The binder covers a surface formed by two helical stretches of its target and the loop residues beside them, where aromatic side chains lie near a glutamate and several polar groups. The target is a DUF2949 domain-containing protein from Cyanophyceae, possibly a single domain of it, and the binder is a nanobody (VHH). All structures and binding outcomes here come from computational prediction, and none is measured in an assay.

Target: MSRNRIEQLVNFVQQEFGLARAEVLTALHHKESASQLPLILWQYGFITVQQLDRLFDWLAGAQLRSIDG

Starting nanobody: QVQLQESGGGLVQPGGSLRLSCAASGDISSIGLIGWYRQSPGKQRELVATIDSDGDTYHVYSVKGRFTISRENAKNAWYLQMNSLKPEDTGVYYCHAGGRTFGNSWGQGTQVTVSS

Co-folded model of the target and the binder:
Amino acid sequence: MSRNRIEQLVNFVQQEFGLARAEVLTALHHKESASQLPLILWQYGFITVQQLDRLFDWLAGAQLRSIDG
Amino acid sequence: QVQLQESGGGLVQPGGSLRLSCAASGDISSIGLIGWYRQSPGKQRELVATIDSDGDTYHVYSVKGRFTISRENAKNAWYLQMNSLKPEDTGVYYCHAGGRTFGNSWGQGTQVTVSS
């Protein structure tokens, strides 16, 4: 997942799910890959399974053009 | 379910130190992340530090170098060592446990007051 995609994802979870920036940053700190961020947020209890499902729908609907990540 | 209980808060002068403790009981193996949050009067609760199940730690910039989160696996306990305390560190400190099976658990909070 590209840096631009990561920033978009961070903004989305903050705006739509109300996560604080520090919560997202702690999840990014612990990740091995940017593509794992949605699952890590869920595993850490920051988002629900319903919010995770919305996040995957958002990623699919964002039209994953050749942007890496 | 996971139950959390904080202790170790108190009144301390600027530059002083405190160690907060968080004891967990219940389904400990399901905890993915332990965090310390704080809430100053009139402000929203904010993250201070986290430690994951592998022992990897994260500290927010404002406390980095002064605060250290740690764990003691044998006791199901986590700690926040707070050094070089400043008046701006004043607030109620909450232990938080996050995991996919139980969601979120919060302690009741412990008051930290840094004042001369």

Numbering is sequential along each chain, without an antibody scheme. At the start, the nanobody's framework residues Tyr37 and Leu47 meet target Glu23, CDR2 lies along the helix carrying target Leu25, Thr26 and His29, and CDR1 and CDR3 face the target stretch from Trp42 to Phe46. Every substitution is in the nanobody, and each round is compared with the parent sequence, the best design so far.

Round 1 makes p.Gly98Tyr in CDR3, which is predicted to weaken binding. Gly98 only grazes target Gln43, Tyr44 and Gly45, and with tyrosine there the complex has no reliable pose. A backbone passing this close to the target may leave little room for a ring.

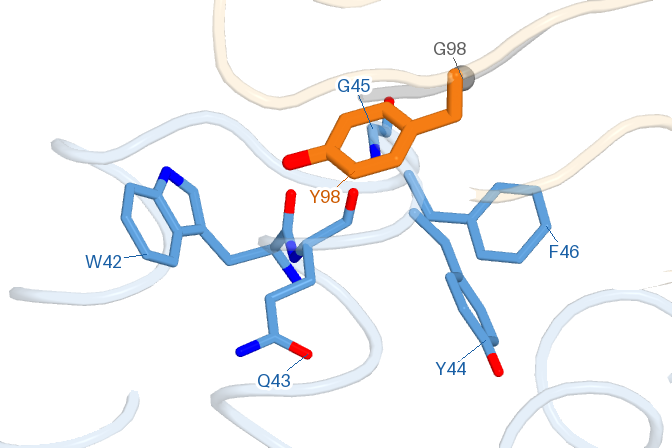
The p.Gly98Tyr variant is laid onto the parent's pose near target Trp42 to Phe46, with the old side chain gray, the new one orange and target residues blue. Only one of the repeated predictions is pictured each time, with dashes for its possible hydrogen bonds; the text goes by what most predictions agree on, which may be fewer bonds.

Round 2 pairs p.Leu33Phe in CDR1 with p.Thr50Asp in CDR2, and the pair is computed to be unfavorable. In the parent sequence, Leu33 rests against target Tyr44 and Phe46, and Thr50 against target Thr26. The variant cannot be placed with confidence. Either a bulkier ring or a charge in a packed position could be responsible.

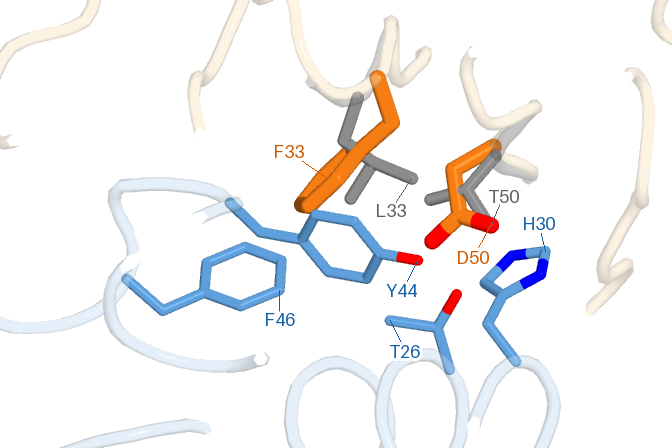
The p.Leu33Phe and p.Thr50Asp variant is overlaid on the parent's pose beside target Thr26, His30, Tyr44 and Phe46.

In round 3, p.Gly98Met is predicted to weaken binding. The light contact with target Gln43 to Gly45 again gives way to an uncertain pose. Methionine is flexible and unbranched, so the difficulty seems to extend beyond rigid rings.

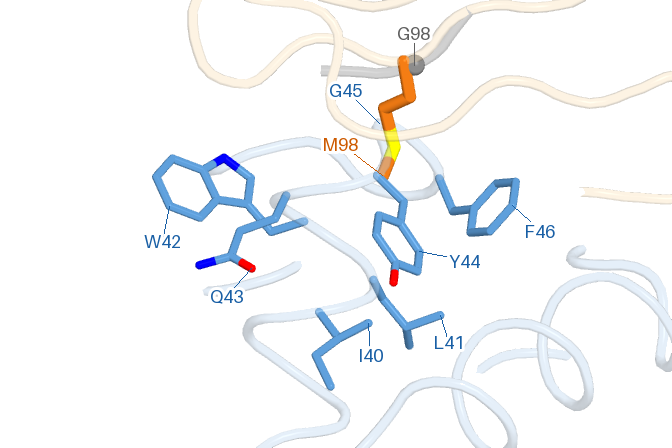
The p.Gly98Met variant is laid onto the parent's pose along target Ile40 to Phe46.

Round 4 combines p.Tyr58Arg in CDR2 with p.His96Tyr in CDR3, with a result computed to be unfavorable. Tyr58 lies across target Leu25, Thr26 and His29, while His96 just brushes target Tyr44 and Phe46. No dependable pose emerges. Losing a flat ring from the helix surface is a plausible cause, but the two substitutions cannot be separated.

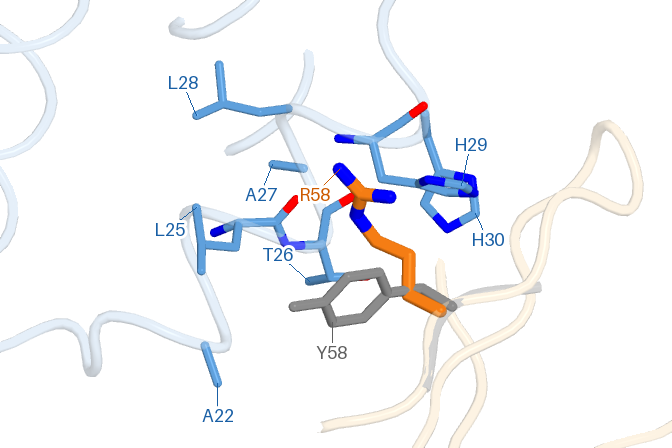
The p.Tyr58Arg substitution is overlaid on the parent's pose near target Ala22, Leu25, Thr26, His29 and His30.

Round 5 brings p.Arg100Phe to CDR3 and leaves predicted binding about the same. Arg100 leans on target Trp42. Phenylalanine keeps that contact, adds packing against target Gln43 and forms a backbone-to-backbone hydrogen bond with it. The position appears not to need a positive charge, yet the added contacts bring no clear gain, and the parent sequence stays.

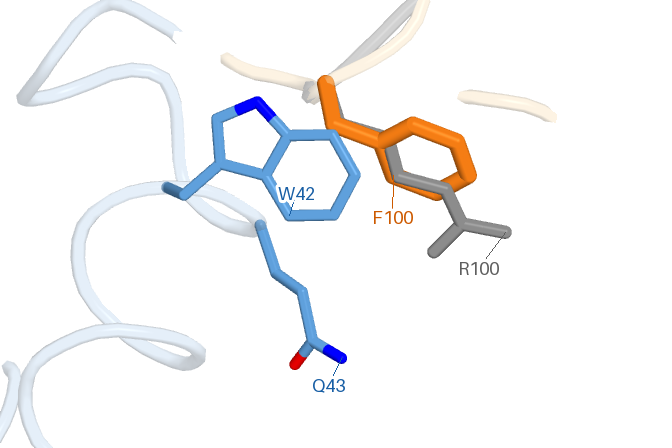
The p.Arg100Phe substitution is shown with target Trp42 and Gln43.

With p.Gly99Leu in round 6, binding is predicted to weaken. Like its CDR3 neighbor, Gly99 skims target Gln43, Tyr44 and Gly45, and the leucine variant has no well-defined placement. The loop may need glycine's small size or its unusual backbone freedom.

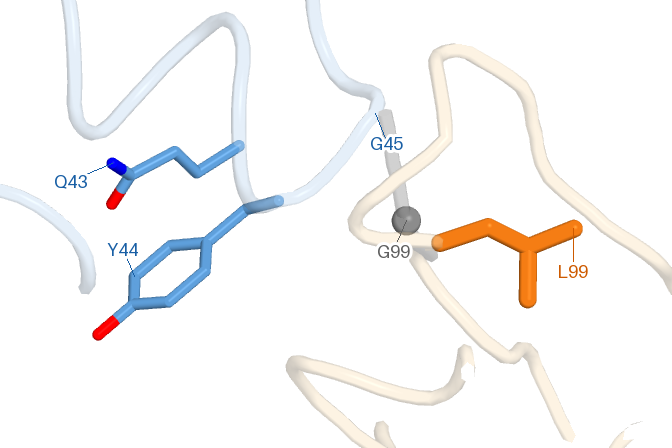
The p.Gly99Leu variant is laid onto the parent's pose beside target Gln43, Tyr44 and Gly45.

Round 7 introduces p.Tyr58Lys and p.Gly99Pro, together computed to be unfavorable. Lysine replaces the ring covering target Leu25, Thr26 and His29, and proline restricts the backbone beside target Gln43 to Gly45. The pose becomes unreliable, and either substitution could account for that.

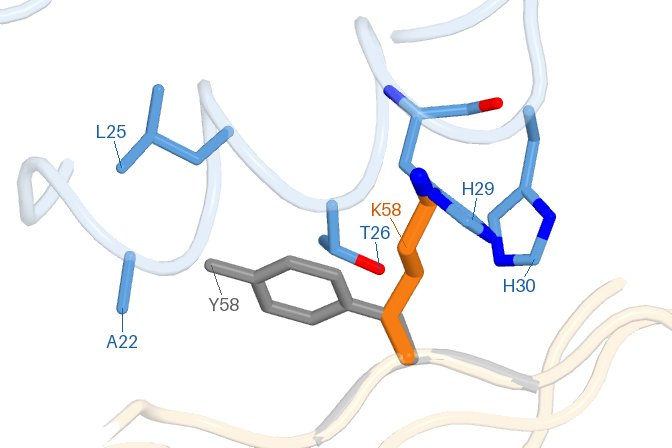
The p.Tyr58Lys substitution is overlaid on the parent's pose near target Ala22, Leu25, Thr26, His29 and His30.

Round 8 joins p.Thr57Ile in CDR2 to p.Asn104Met in CDR3, and the computed effect is roughly neutral. Position 57 keeps its hydrogen bond to target His29, which uses the nanobody's backbone and so can survive a new side chain. Position 104 trades a hydrogen bond to the backbone of target Gly45 for packing against target Phe46. These may offset each other, and neither substitution is kept.

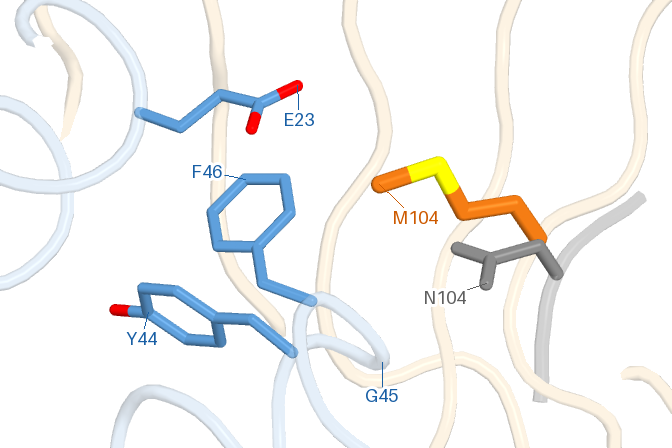
The p.Asn104Met substitution is shown with target Glu23, Tyr44, Gly45 and Phe46.

Round 9 tests p.Leu33Phe alone, and it is predicted to weaken binding. Leucine's contact with target Tyr44 and Phe46 is replaced by an uncertain pose. This substitution is thus enough to do harm without its partner from round 2, whose own effect remains unknown.

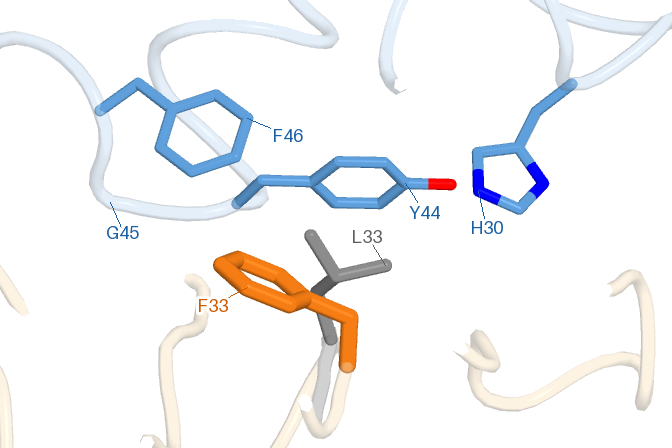
The p.Leu33Phe substitution is shown near target His30, Tyr44, Gly45 and Phe46.

In round 10, p.Leu33Trp is computed to be unfavorable. The larger ring also leaves the nanobody without a trustworthy pose. Although aromatic groups often pair well, the space beside target Tyr44 and Phe46 seems better suited to leucine's compact, branched shape.

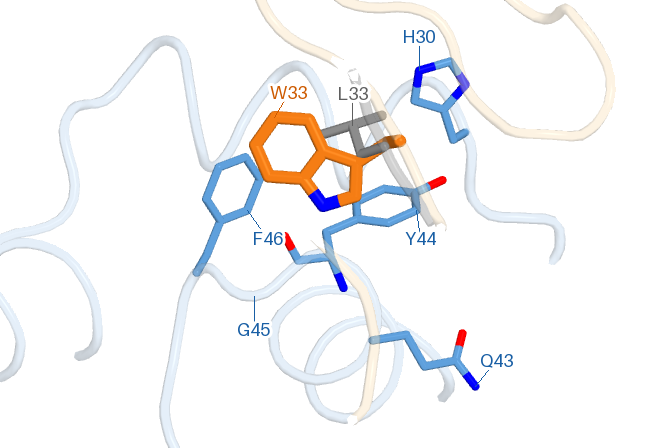
The p.Leu33Trp variant is laid onto the parent's pose beside target His30 and Gln43 to Phe46.

Round 11 makes p.Asn104Arg, which is predicted to strengthen binding. The hydrogen bond to the backbone of target Gly45 goes, and arginine instead packs against target Phe46 and forms a salt bridge with target Glu23. Methionine also reached Phe46 in round 8 without a net gain, which suggests that the charge pairing matters, although that round carried a second substitution. This variant becomes the parent sequence.

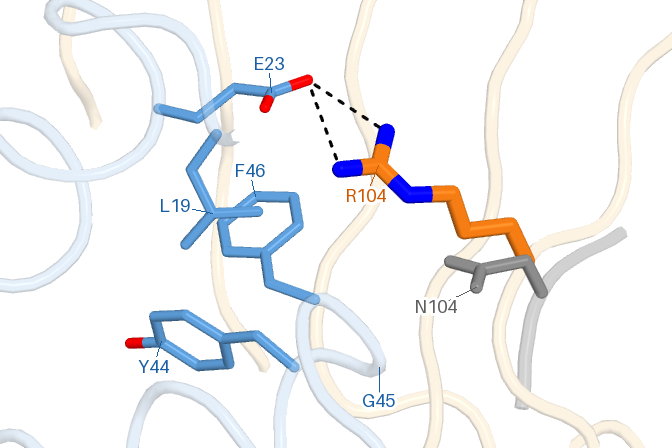
The p.Asn104Arg substitution is shown with target Leu19, Glu23, Tyr44, Gly45 and Phe46.

Round 12 combines p.Asp56Asn in CDR2 with p.Arg100Met, and the pair is computed to be strongly favorable. Asp56 packs against target His30, whereas asparagine has only a slight contact with it. Met100 keeps arginine's contact with target Trp42 and extends to Gln43. Each substitution removes a charge at the interface, which may lower the cost of shedding water on binding. However, phenylalanine at position 100 was also uncharged and reached the same residues without a gain, so the contacts do not explain the size of the effect. Neither substitution can be credited alone, and both enter the parent sequence.

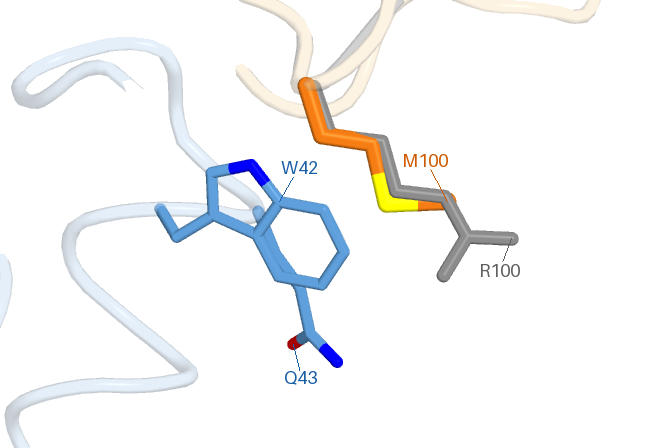
The p.Arg100Met substitution is shown with target Trp42 and Gln43.

Round 13 applies p.Leu33Phe with p.Gly99Ser, and binding is predicted to weaken sharply. In the current parent sequence, Leu33 reaches target Thr26 as well as Tyr44 and Phe46, and Gly99 skirts target Trp42 to Gly45. The variant has no reliable pose. Since phenylalanine was already unfavorable by itself, the part played by serine is unclear.

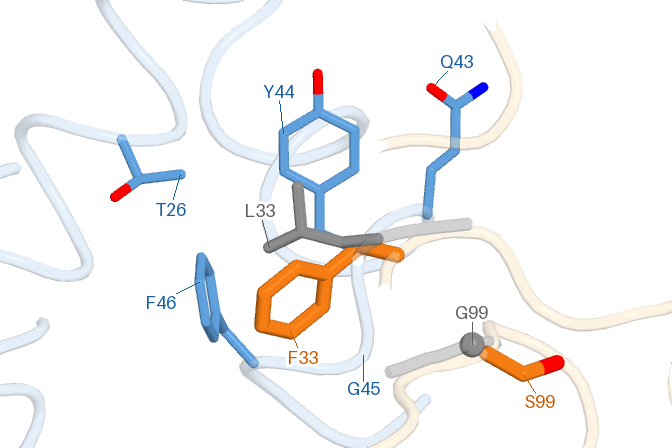
The p.Leu33Phe and p.Gly99Ser substitutions are shown near target Thr26 and Gln43 to Phe46.

In round 14, p.Leu33Ser is computed to be highly unfavorable. A small polar side chain replaces the leucine nestled against target Thr26, Tyr44 and Phe46, and the placement becomes uncertain. With larger and smaller replacements both faring worse, the site probably needs nonpolar bulk of a closely matched size.

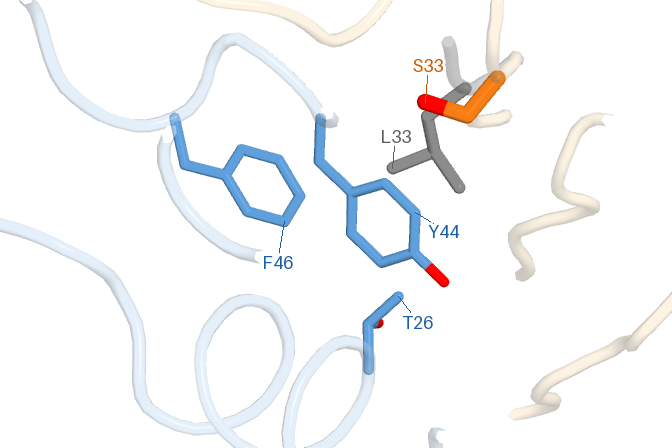
The p.Leu33Ser variant is overlaid on the parent's pose beside target Thr26, Tyr44 and Phe46.

Round 15 makes p.Gly98Ser, which is predicted to weaken binding greatly. Where glycine made only glancing contact, serine donates a hydrogen bond to the backbone of target Tyr44 and packs against Gly45. These new contacts do not account for the loss. One inference that also fits tyrosine and methionine is that any side chain here disturbs the shape or seating of CDR3.

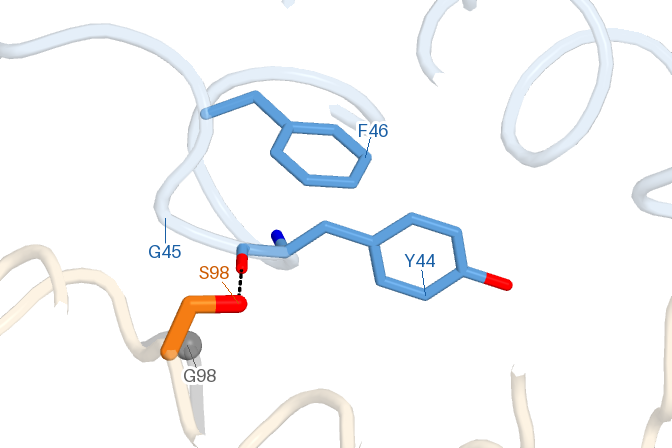
The p.Gly98Ser substitution is shown with target Tyr44, Gly45 and Phe46.

For p.Tyr58Leu in round 16, the computed effect is very unfavorable. The packing across target Leu25, Thr26 and His29 gives way to a pose that cannot be trusted. Leucine is nonpolar but lacks tyrosine's broad, flat face. The arginine and lysine variants, though each had a second substitution, fit the idea that this helix surface prefers a ring.

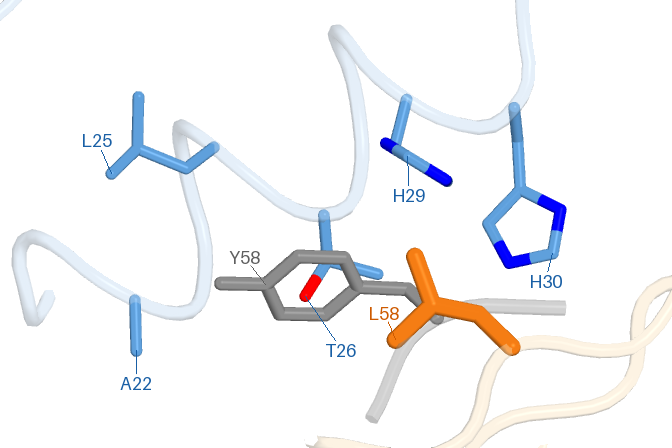
The p.Tyr58Leu substitution is shown near target Ala22, Leu25, Thr26, His29 and His30.

Round 17 introduces p.Arg104Thr, and a large weakening of binding is predicted. The salt bridge with target Glu23 and the packing against Phe46 both disappear, leaving threonine in faint contact with target Tyr44 and Gly45. The nanobody's Tyr37 also stops packing against Glu23. Arginine's length and charge therefore appear to support the surrounding interface too.

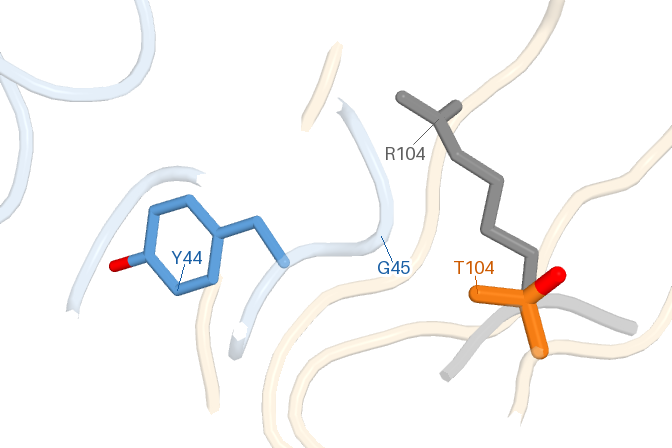
The p.Arg104Thr substitution is shown near target Tyr44 and Gly45, with the old binder laid onto the new pose.

Round 18 pairs p.Gly98Asn with p.Gly99Thr, a combination computed to be strongly unfavorable. Both glycines lie close along target Gln43 to Gly45, and replacing them leaves no dependable pose. Their separate effects are unresolved, but the result agrees with the single substitutions at each position.

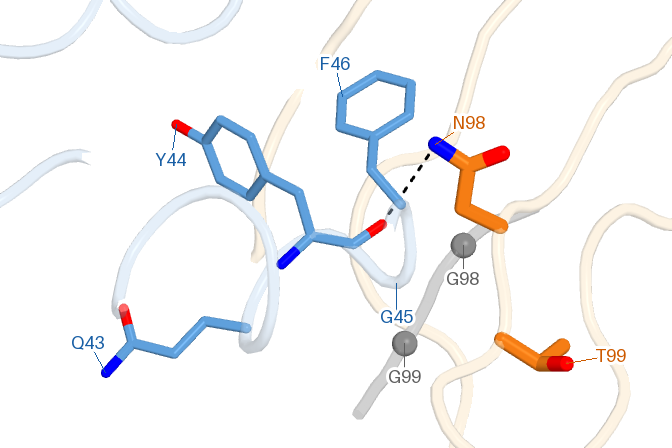
The p.Gly98Asn and p.Gly99Thr variant is laid onto the parent's pose beside target Gln43 to Phe46.

The best design overall is the parent sequence from round 12, carrying p.Asp56Asn, p.Arg100Met and p.Asn104Arg. It is predicted to bind far more strongly than the starting nanobody, and its interface is modelled with confidence.

Final nanobody: QVQLQESGGGLVQPGGSLRLSCAASGDISSIGLIGWYRQSPGKQRELVATIDSDGNTYHVYSVKGRFTISRENAKNAWYLQMNSLKPEDTGVYYCHAGGMTFGRSWGQGTQVTVSS

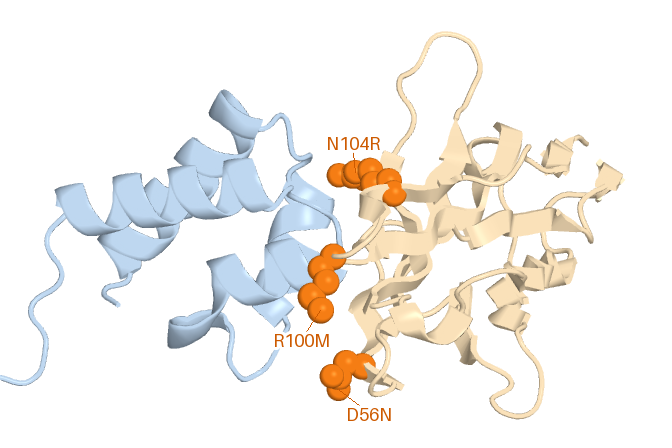
The whole final complex is shown with the target pale blue, the binder pale orange and the side chains that differ from the start as orange spheres.

Against this target, the predictions favor a binder that holds both the helix around Glu23 and the aromatic stretch from Trp42 to Phe46. On the nanobody, they favor a long, positive side chain at 104 to pair with target Glu23 while lying against Phe46, a medium-sized aliphatic one at 33 among target Thr26, Tyr44 and Phe46, and tyrosine at 58 over target Leu25, Thr26 and His29. Methionine at 100, against target Trp42 and Gln43, is favored together with asparagine at 56.

In the final model, further support comes from the nanobody's Tyr37 and Leu47 at target Glu23, Thr50 at target Thr26, Asp52 hydrogen-bonding to target Tyr44, and the backbone of Thr57 at target His29. The predictions argue against rings or serine at 33, giving up the ring at 58, or shortening the side chain at 104. They also favor keeping glycine at 98 and 99, where sparse contact with the target does not mean there is space to fill.